User: The target is a SnoaL-like domain from Enterobacterales.

Target sequence: MSKETQIVIDALREIITNPQHEEEKIARYFSPDYQQQVDGKRLDYQGFIGHMALLKTLTSRMSLSVLAIAGDGNTVFTHHHVKVDKKSGQRSEIAVMARFTLASGRILRCDELTHLLVGELEDRDLGSRG

Starting nanobody, numbered sequentially along its chain: EVQVVESGGGLVQPGGSLRLSCAASGFSFSFSYVDIGWYRQAPGNQHERVAIIRSSGRTEYPDSVKGRFTISRDNAKNTGYLQMNSLKSEDTAVYYCATTIWITDKVDVTYWGQGTQVTVSS

Predicted structure:
Amino acid sequence: MSKETQIVIDALREIITNPQHEEEKIARYFSPDYQQQVDGKRLDYQGFIGHMALLKTLTSRMSLSVLAIAGDGNTVFTHHHVKVDKKSGQRSEIAVMARFTLASGRILRCDELTHLLVGELEDRDLGSRG
Amino acid sequence: EVQVVESGGGLVQPGGSLRLSCAASGFSFSFSYVDIGWYRQAPGNQHERVAIIRSSGRTEYPDSVKGRFTISRDNAKNTGYLQMNSLKSEDTAVYYCATTIWITDKVDVTYWGQGTQVTVSS
Repeated sequence: MSKETQIVIDALREIITNPQHEEEKIARYFSPDYQQQVDGKRLDYQGFIGHMALLKTLTSRMSLSVLAIAGDGNTVFTHHHVKVDKKSGQRSEIAVMARFTLASGRILRCDELTHLLVGELEDRDLGSRG
Repeated sequence: EVQVVESGGGLVQPGGSLRLSCAASGFSFSFSYVDIGWYRQAPGNQHERVAIIRSSGRTEYPDSVKGRFTISRDNAKNTGYLQMNSLKSEDTAVYYCATTIWITDKVDVTYWGQGTQVTVSS
């Protein structure tokens, strides 16, 4: 397993499974110039940090399962699942296919696609996130 | 504890106006992350969304109320509003506010109010 793939696994474990929102730990793995695109929607570093803080207030637990990981230089691909236990008691599971781009030992970019495996919207008329 | 409380309902004549308020409290994060929706349900009917204002500020309305209803928000007050003009008897219903926060594009958390009665009667 390459250094790059280990960095990505450790970063995913930190942002998903740590019940505390610890920005200093996140900064160890993510560049301050970080950009992400999830299902075509973009966030920069500050947007990402704000969203992670929000998730920790709404969930009692999130769990990570890495099904596959492969790296080539500064590019890492993952196939992973995230289980989400909401404070309401409802549960969801999402499959994620992601490409990470590293620079200087930190994640600079993430591009991912997601697919809902388990769960349904609480507001059934909501549609998609706008 | 998160609470969502509607107010502003009442009895109004056809052609009249009402302004509903949706006051939210108990969030430990900025209200700017929240989508606000208004729904209504008349006896014997399924509920119907009549307005939504996204966290981005984008609004959506079904044809049944488009041009008559306007949704707005004041994030500093954790409050959403529904201005209802040119009211018709068929607008009679209990109106509910829903506040939605997205965990992912596919996973939400939604908090509902208890509803406020709107009656349009001559």

Reply: Every structure and outcome here is a computed prediction, not an experimental measurement.

User: In the first round, is binding impaired by V107W in the binder's CDR3?

Reply: Yes, it is predicted to be severely impaired. Val107 rests against Ser92 and Ile94 on a target strand, whereas the tryptophan variant has no reliable placement on the target. The large ring probably cannot fit where valine does, so Val107 stays.

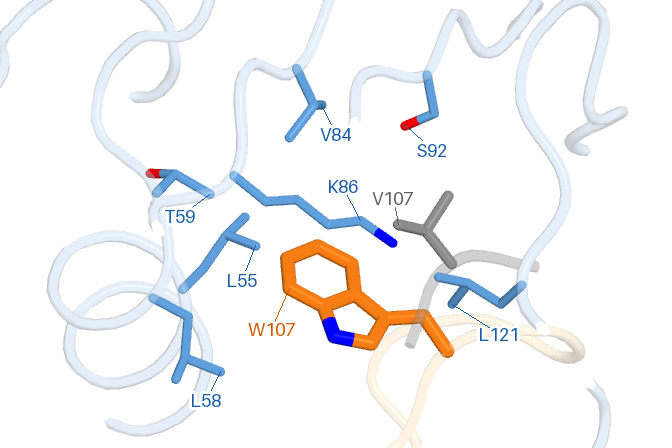
V107W is shown with the old side chain in gray, the new one in orange, and target residues including Val84, Lys86 and Ser92 in blue. Throughout, dashed lines are the polar contacts of just the one model drawn; the text follows the consensus of the predictions, so the two can differ.

User: Does the T104L variant bind the target less well than the parent sequence?

Reply: No, it is predicted to bind better. In CDR3, Thr104 only grazes target Ile94, while leucine nestles against Met62, Val82, Val84 and Ile94. A longer, nonpolar side chain seems to suit this hydrophobic patch. The variant becomes the parent sequence.

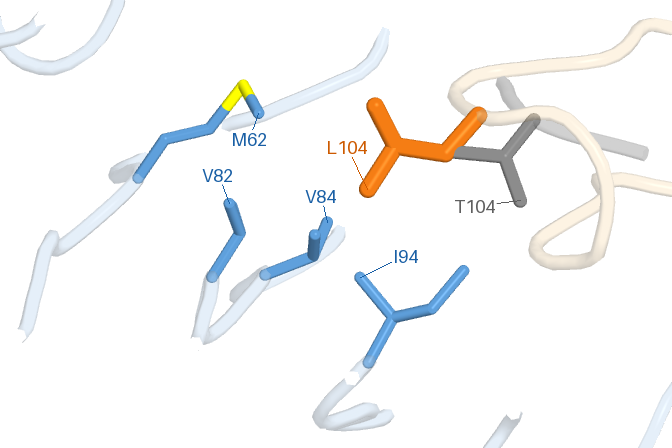
T104L is shown with target Met62, Val82, Val84 and Ile94.

User: Does S56N favour binding or disfavour it?

Reply: Neither, the prediction suggests. Serine and asparagine at this CDR2 position both just brush target Gly130, so there is probably little to gain or lose. Binder Val107 loses contact with target Ile94 at no apparent cost. The parent sequence keeps Ser56.

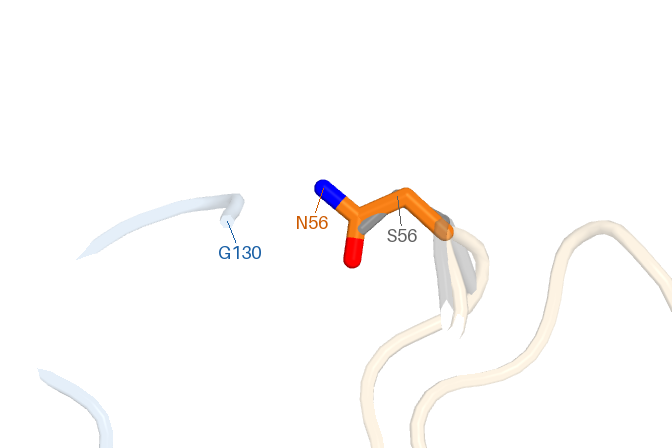
S56N is shown beside target Gly130.

User: Is binding impaired by D108L?

Reply: Not at all; predicted binding is enhanced. This CDR3 residue keeps its backbone hydrogen bond to target Lys86 and its contacts with Leu121 and Glu122. Leucine gives up hydrogen bonds to the backbone of target Glu122 and Asp123 but reaches Glu120.

The binder also shifts, and its Arg49 and Arg54 form salt bridges with Glu122, although its Tyr39 loses a hydrogen bond to Asp123. Removing a negative charge beside this acidic loop may help in this setting. The replacement is carried forward.

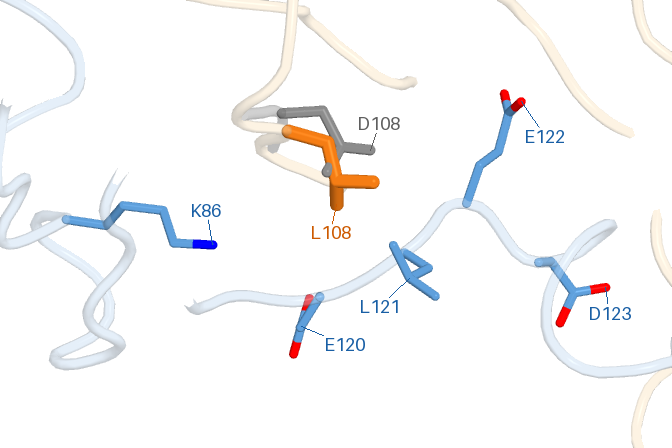
D108L is shown with target Lys86 and the loop from Glu120 to Asp123.

User: Does the I101E variant bind less well than the parent sequence?

Reply: Yes, far less well, by prediction. Ile101 in CDR3 lies against Leu54 and Leu58 on a target helix, and with glutamate no convincing complex emerges. Pressing a charge against these leucines is probably costly, since they cannot replace the water it sheds. Ile101 stays.

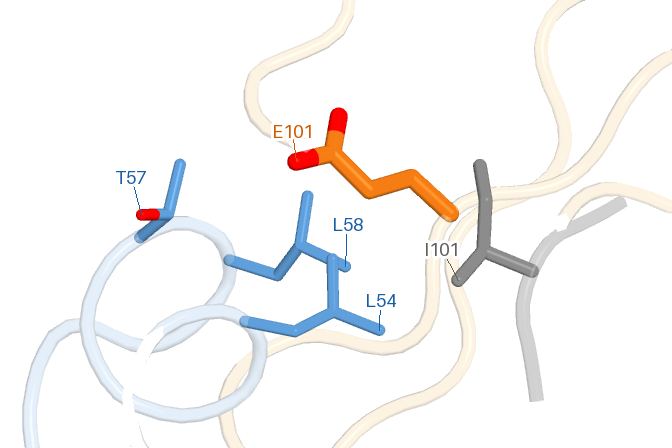
The I101E variant is laid onto the parent sequence's pose, beside target Leu54, Thr57 and Leu58.

User: Does L104Y favour binding or disfavour it?

Reply: It strongly disfavours modelled binding. In the current parent sequence, Leu104 touches target Leu55 and Ile94, and its backbone hydrogen-bonds to His51. Tyrosine leaves the binder's position uncertain, perhaps because its ring and hydroxyl are too bulky or polar for this patch. Leucine is retained.

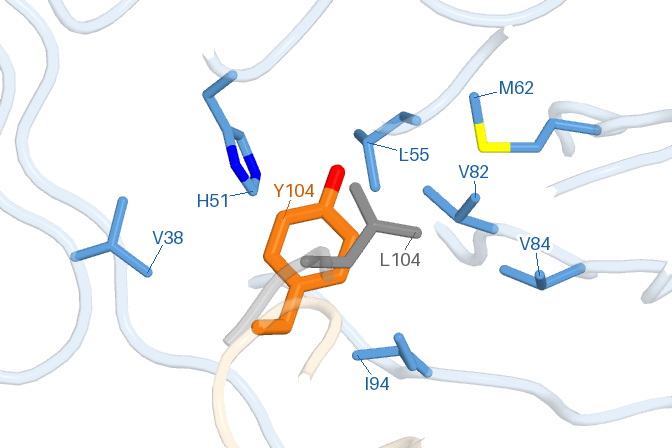
L104Y is shown among target residues including His51, Leu55, Met62 and Ile94.

User: Is binding impaired by R54H?

Reply: Yes, it is predicted to be impaired. Arg54 in CDR2 forms a salt bridge with target Glu122, despite lying near the like charge of target Arg124. Histidine, shorter and mostly neutral, only skims Ser128 and Gly130, and binder Trp102 also loses contact with Glu122. The missing salt bridge is a likely cause, and the replacement is dropped.

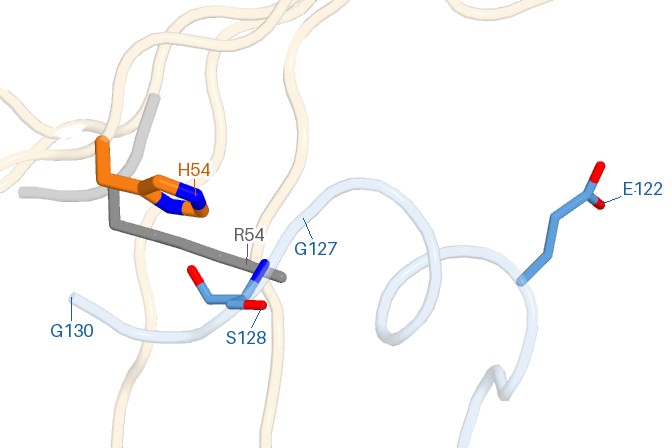
R54H is shown with target Glu122, Gly127, Ser128 and Gly130.

User: Does the L104T variant bind less well than the parent sequence?

Reply: Yes, it is expected to bind far less well. Leucine contacts target His51, Leu55 and Ile94, but restoring the starting threonine yields no dependable bound structure. Alongside the tyrosine round, this suggests a need for a medium-sized hydrophobic side chain. Leu104 stays.

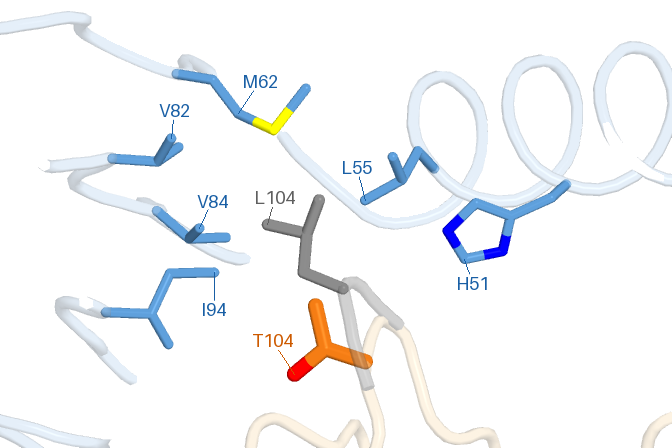
L104T is shown with target His51, Leu55, Met62, Val82, Val84 and Ile94.

User: Does R54T favour binding or disfavour it?

Reply: It disfavours it in the prediction. Threonine touches target Ser128 but cannot reproduce the salt bridge to Glu122. The binder shifts, bringing its Ile52 against target Leu126 and its Tyr111 against target Leu58, which apparently does not compensate. The parent sequence is unchanged.

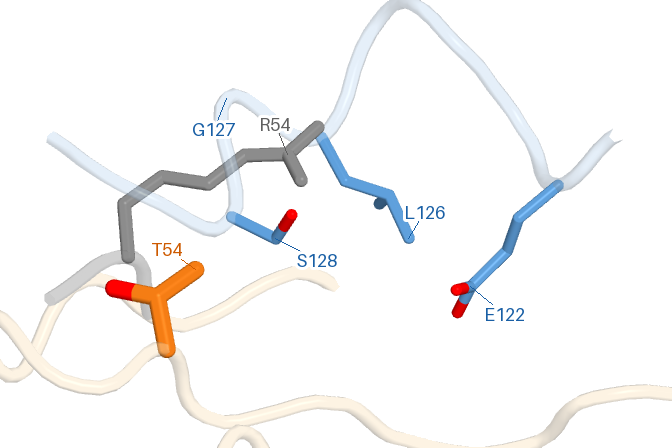
R54T is shown with target Glu122, Leu126, Gly127 and Ser128.

User: Is binding impaired by R54S?

Reply: Yes, computed binding is greatly impaired. Serine makes no lasting contact with the target, and as the binder moves, its framework Arg49 also loses its salt bridge to target Glu122. Losing both bridges may explain why serine fares worse than histidine or threonine. Arg54 stays.

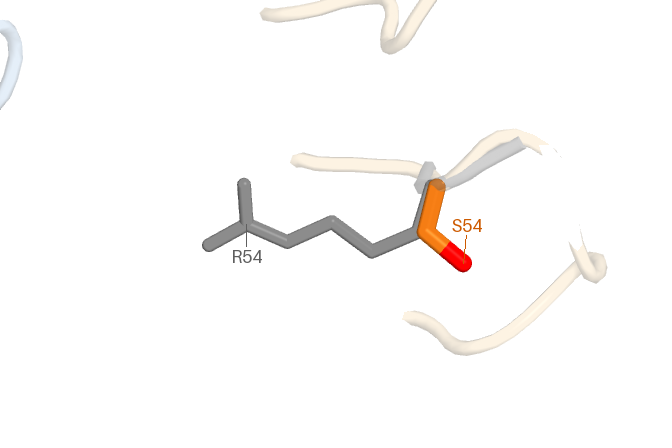
R54S is shown with the old binder laid onto the new pose and no target residue close enough to draw.

User: Does the K106N variant bind less well than the parent sequence?

Reply: Yes, much less well, according to the prediction. Lys106 in CDR3 forms a salt bridge with target Asp39, hydrogen-bonds to the side chain and backbone of Thr114, and lies against Leu116. The asparagine variant cannot be placed with confidence, plausibly because it lacks both the reach and the charge. Lysine is kept.

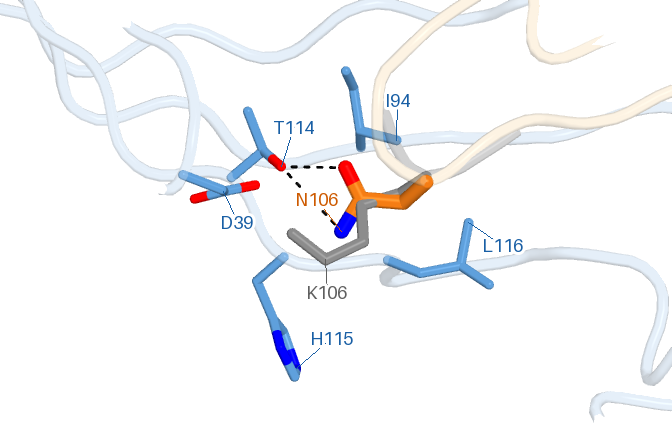
K106N is shown with target Asp39, Ile94, Thr114, His115 and Leu116.

User: Does D105G favour binding or disfavour it?

Reply: It is predicted to favour it. Asp105 in CDR3 touches target Val38 and forms a salt bridge with Lys41, but also sits against the negatively charged Asp39. Glycine makes only glancing contact with Val38, Asp39 and Thr114.

The binder resettles, and in CDR1 its Phe29 trades target Leu58 for Gly50 and His51, while its Tyr33 trades Leu54 for Leu43. Relief of charge repulsion, or extra backbone freedom, may outweigh the lost bridge. D105G joins the parent sequence.

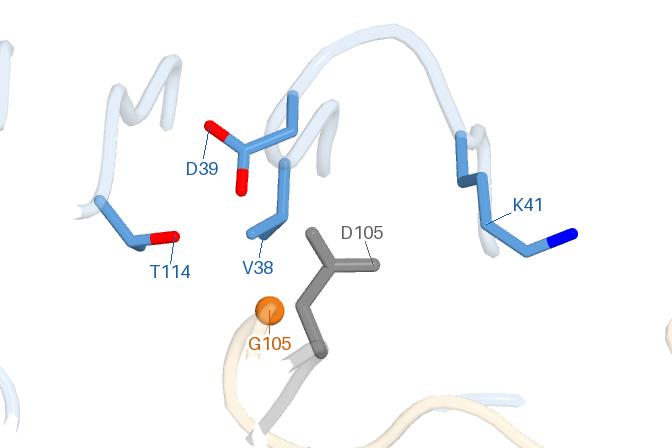
D105G is shown with target Val38, Asp39, Lys41 and Thr114.

User: Is binding impaired by I103L?

Reply: No, predicted binding is preserved. Both isomers at this CDR3 position lean on target His51, Leu54 and Leu55, so the helix seems to accept either shape. Binder Leu104 regains contact with target Ile94, while binder Leu108 loses its backbone hydrogen bond to Lys86. With no clear gain, Ile103 stays.

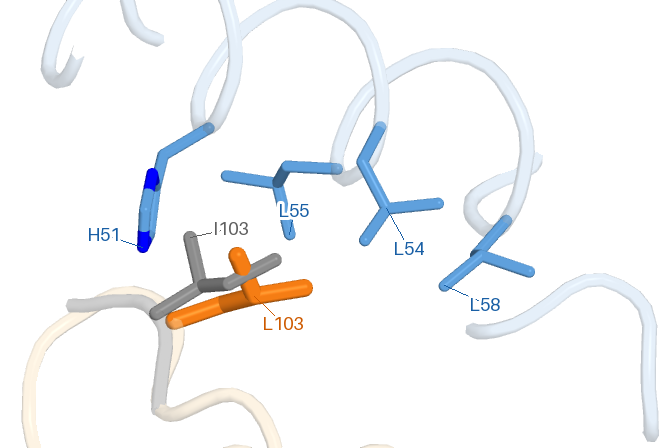
I103L is shown with target His51, Leu54, Leu55 and Leu58.

User: Does the L108D variant bind less well than the parent sequence?

Reply: No, about as well in the model. Aspartate keeps the backbone hydrogen bond to target Lys86 and swaps contact with Leu121 for a hydrogen bond to the backbone of Glu122, whose like charge lies close by. The binder shifts, and its Arg49 pairs with target Asp125.

Leucine's earlier advantage is absent now that Gly105 is present, so it seems to depend on context, though the contacts do not settle why. Leu108 is retained.

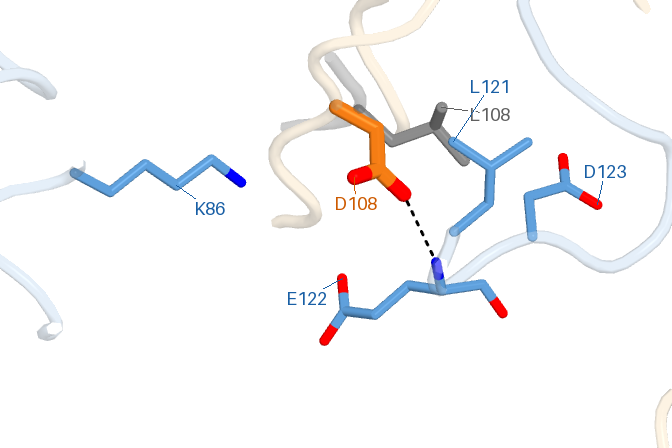
L108D is shown with target Lys86, Leu121, Glu122 and Asp123.

User: Does R58S favour binding or disfavour it?

Reply: Neither, it seems from the prediction. This CDR2 position has no consistent contact with the target as either arginine or serine, which probably explains the indifference. The replacement is not adopted.

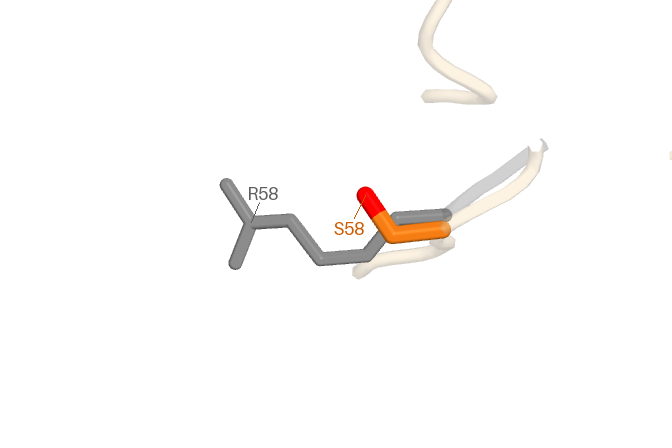
R58S is shown with no target residue near enough to draw.

User: Which design comes out best overall?

Reply: The one carrying T104L, D105G and D108L. It is predicted to bind far better than the starting nanobody, and its interface is modelled with confidence.

Its sequence: EVQVVESGGGLVQPGGSLRLSCAASGFSFSFSYVDIGWYRQAPGNQHERVAIIRSSGRTEYPDSVKGRFTISRDNAKNTGYLQMNSLKSEDTAVYYCATTIWILGKVLVTYWGQGTQVTVSS

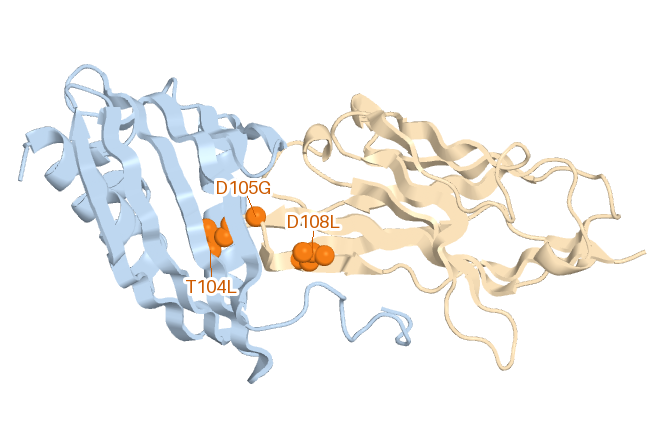
The whole final complex is shown with the target in pale blue, the binder in pale orange, and side chains that differ from the start as orange spheres.

User: What does this target want from a binder?

Reply: The predictions favour an interface carried by CDR3, with medium-sized hydrophobic side chains at binder positions 101, 103 and 104 facing the target helix around His51, Leu54 and Leu55. Leucine does best of those tried at 104, while 103 takes isoleucine or leucine. They also favour a long, positive Lys106 reaching target Asp39 and Thr114, with glycine rather than aspartate beside it at 105, and a compact valine at 107. Position 108 bonds to target Lys86 through its backbone and accepts leucine or aspartate once Gly105 is present.

Around this core, binder Phe29 and Tyr33 lay aromatic rings against the same helix, and framework His47 and Trp112 meet target Leu126. Arginine is preferred at binder position 54, although that comparison predates D105G and its bridge to target Glu122 is not among the final contacts.

The predictions argue against a negative charge at binder position 101, bulky aromatics at 104 or 107, a small polar residue at 104, and shorter, uncharged side chains at 54 or 106.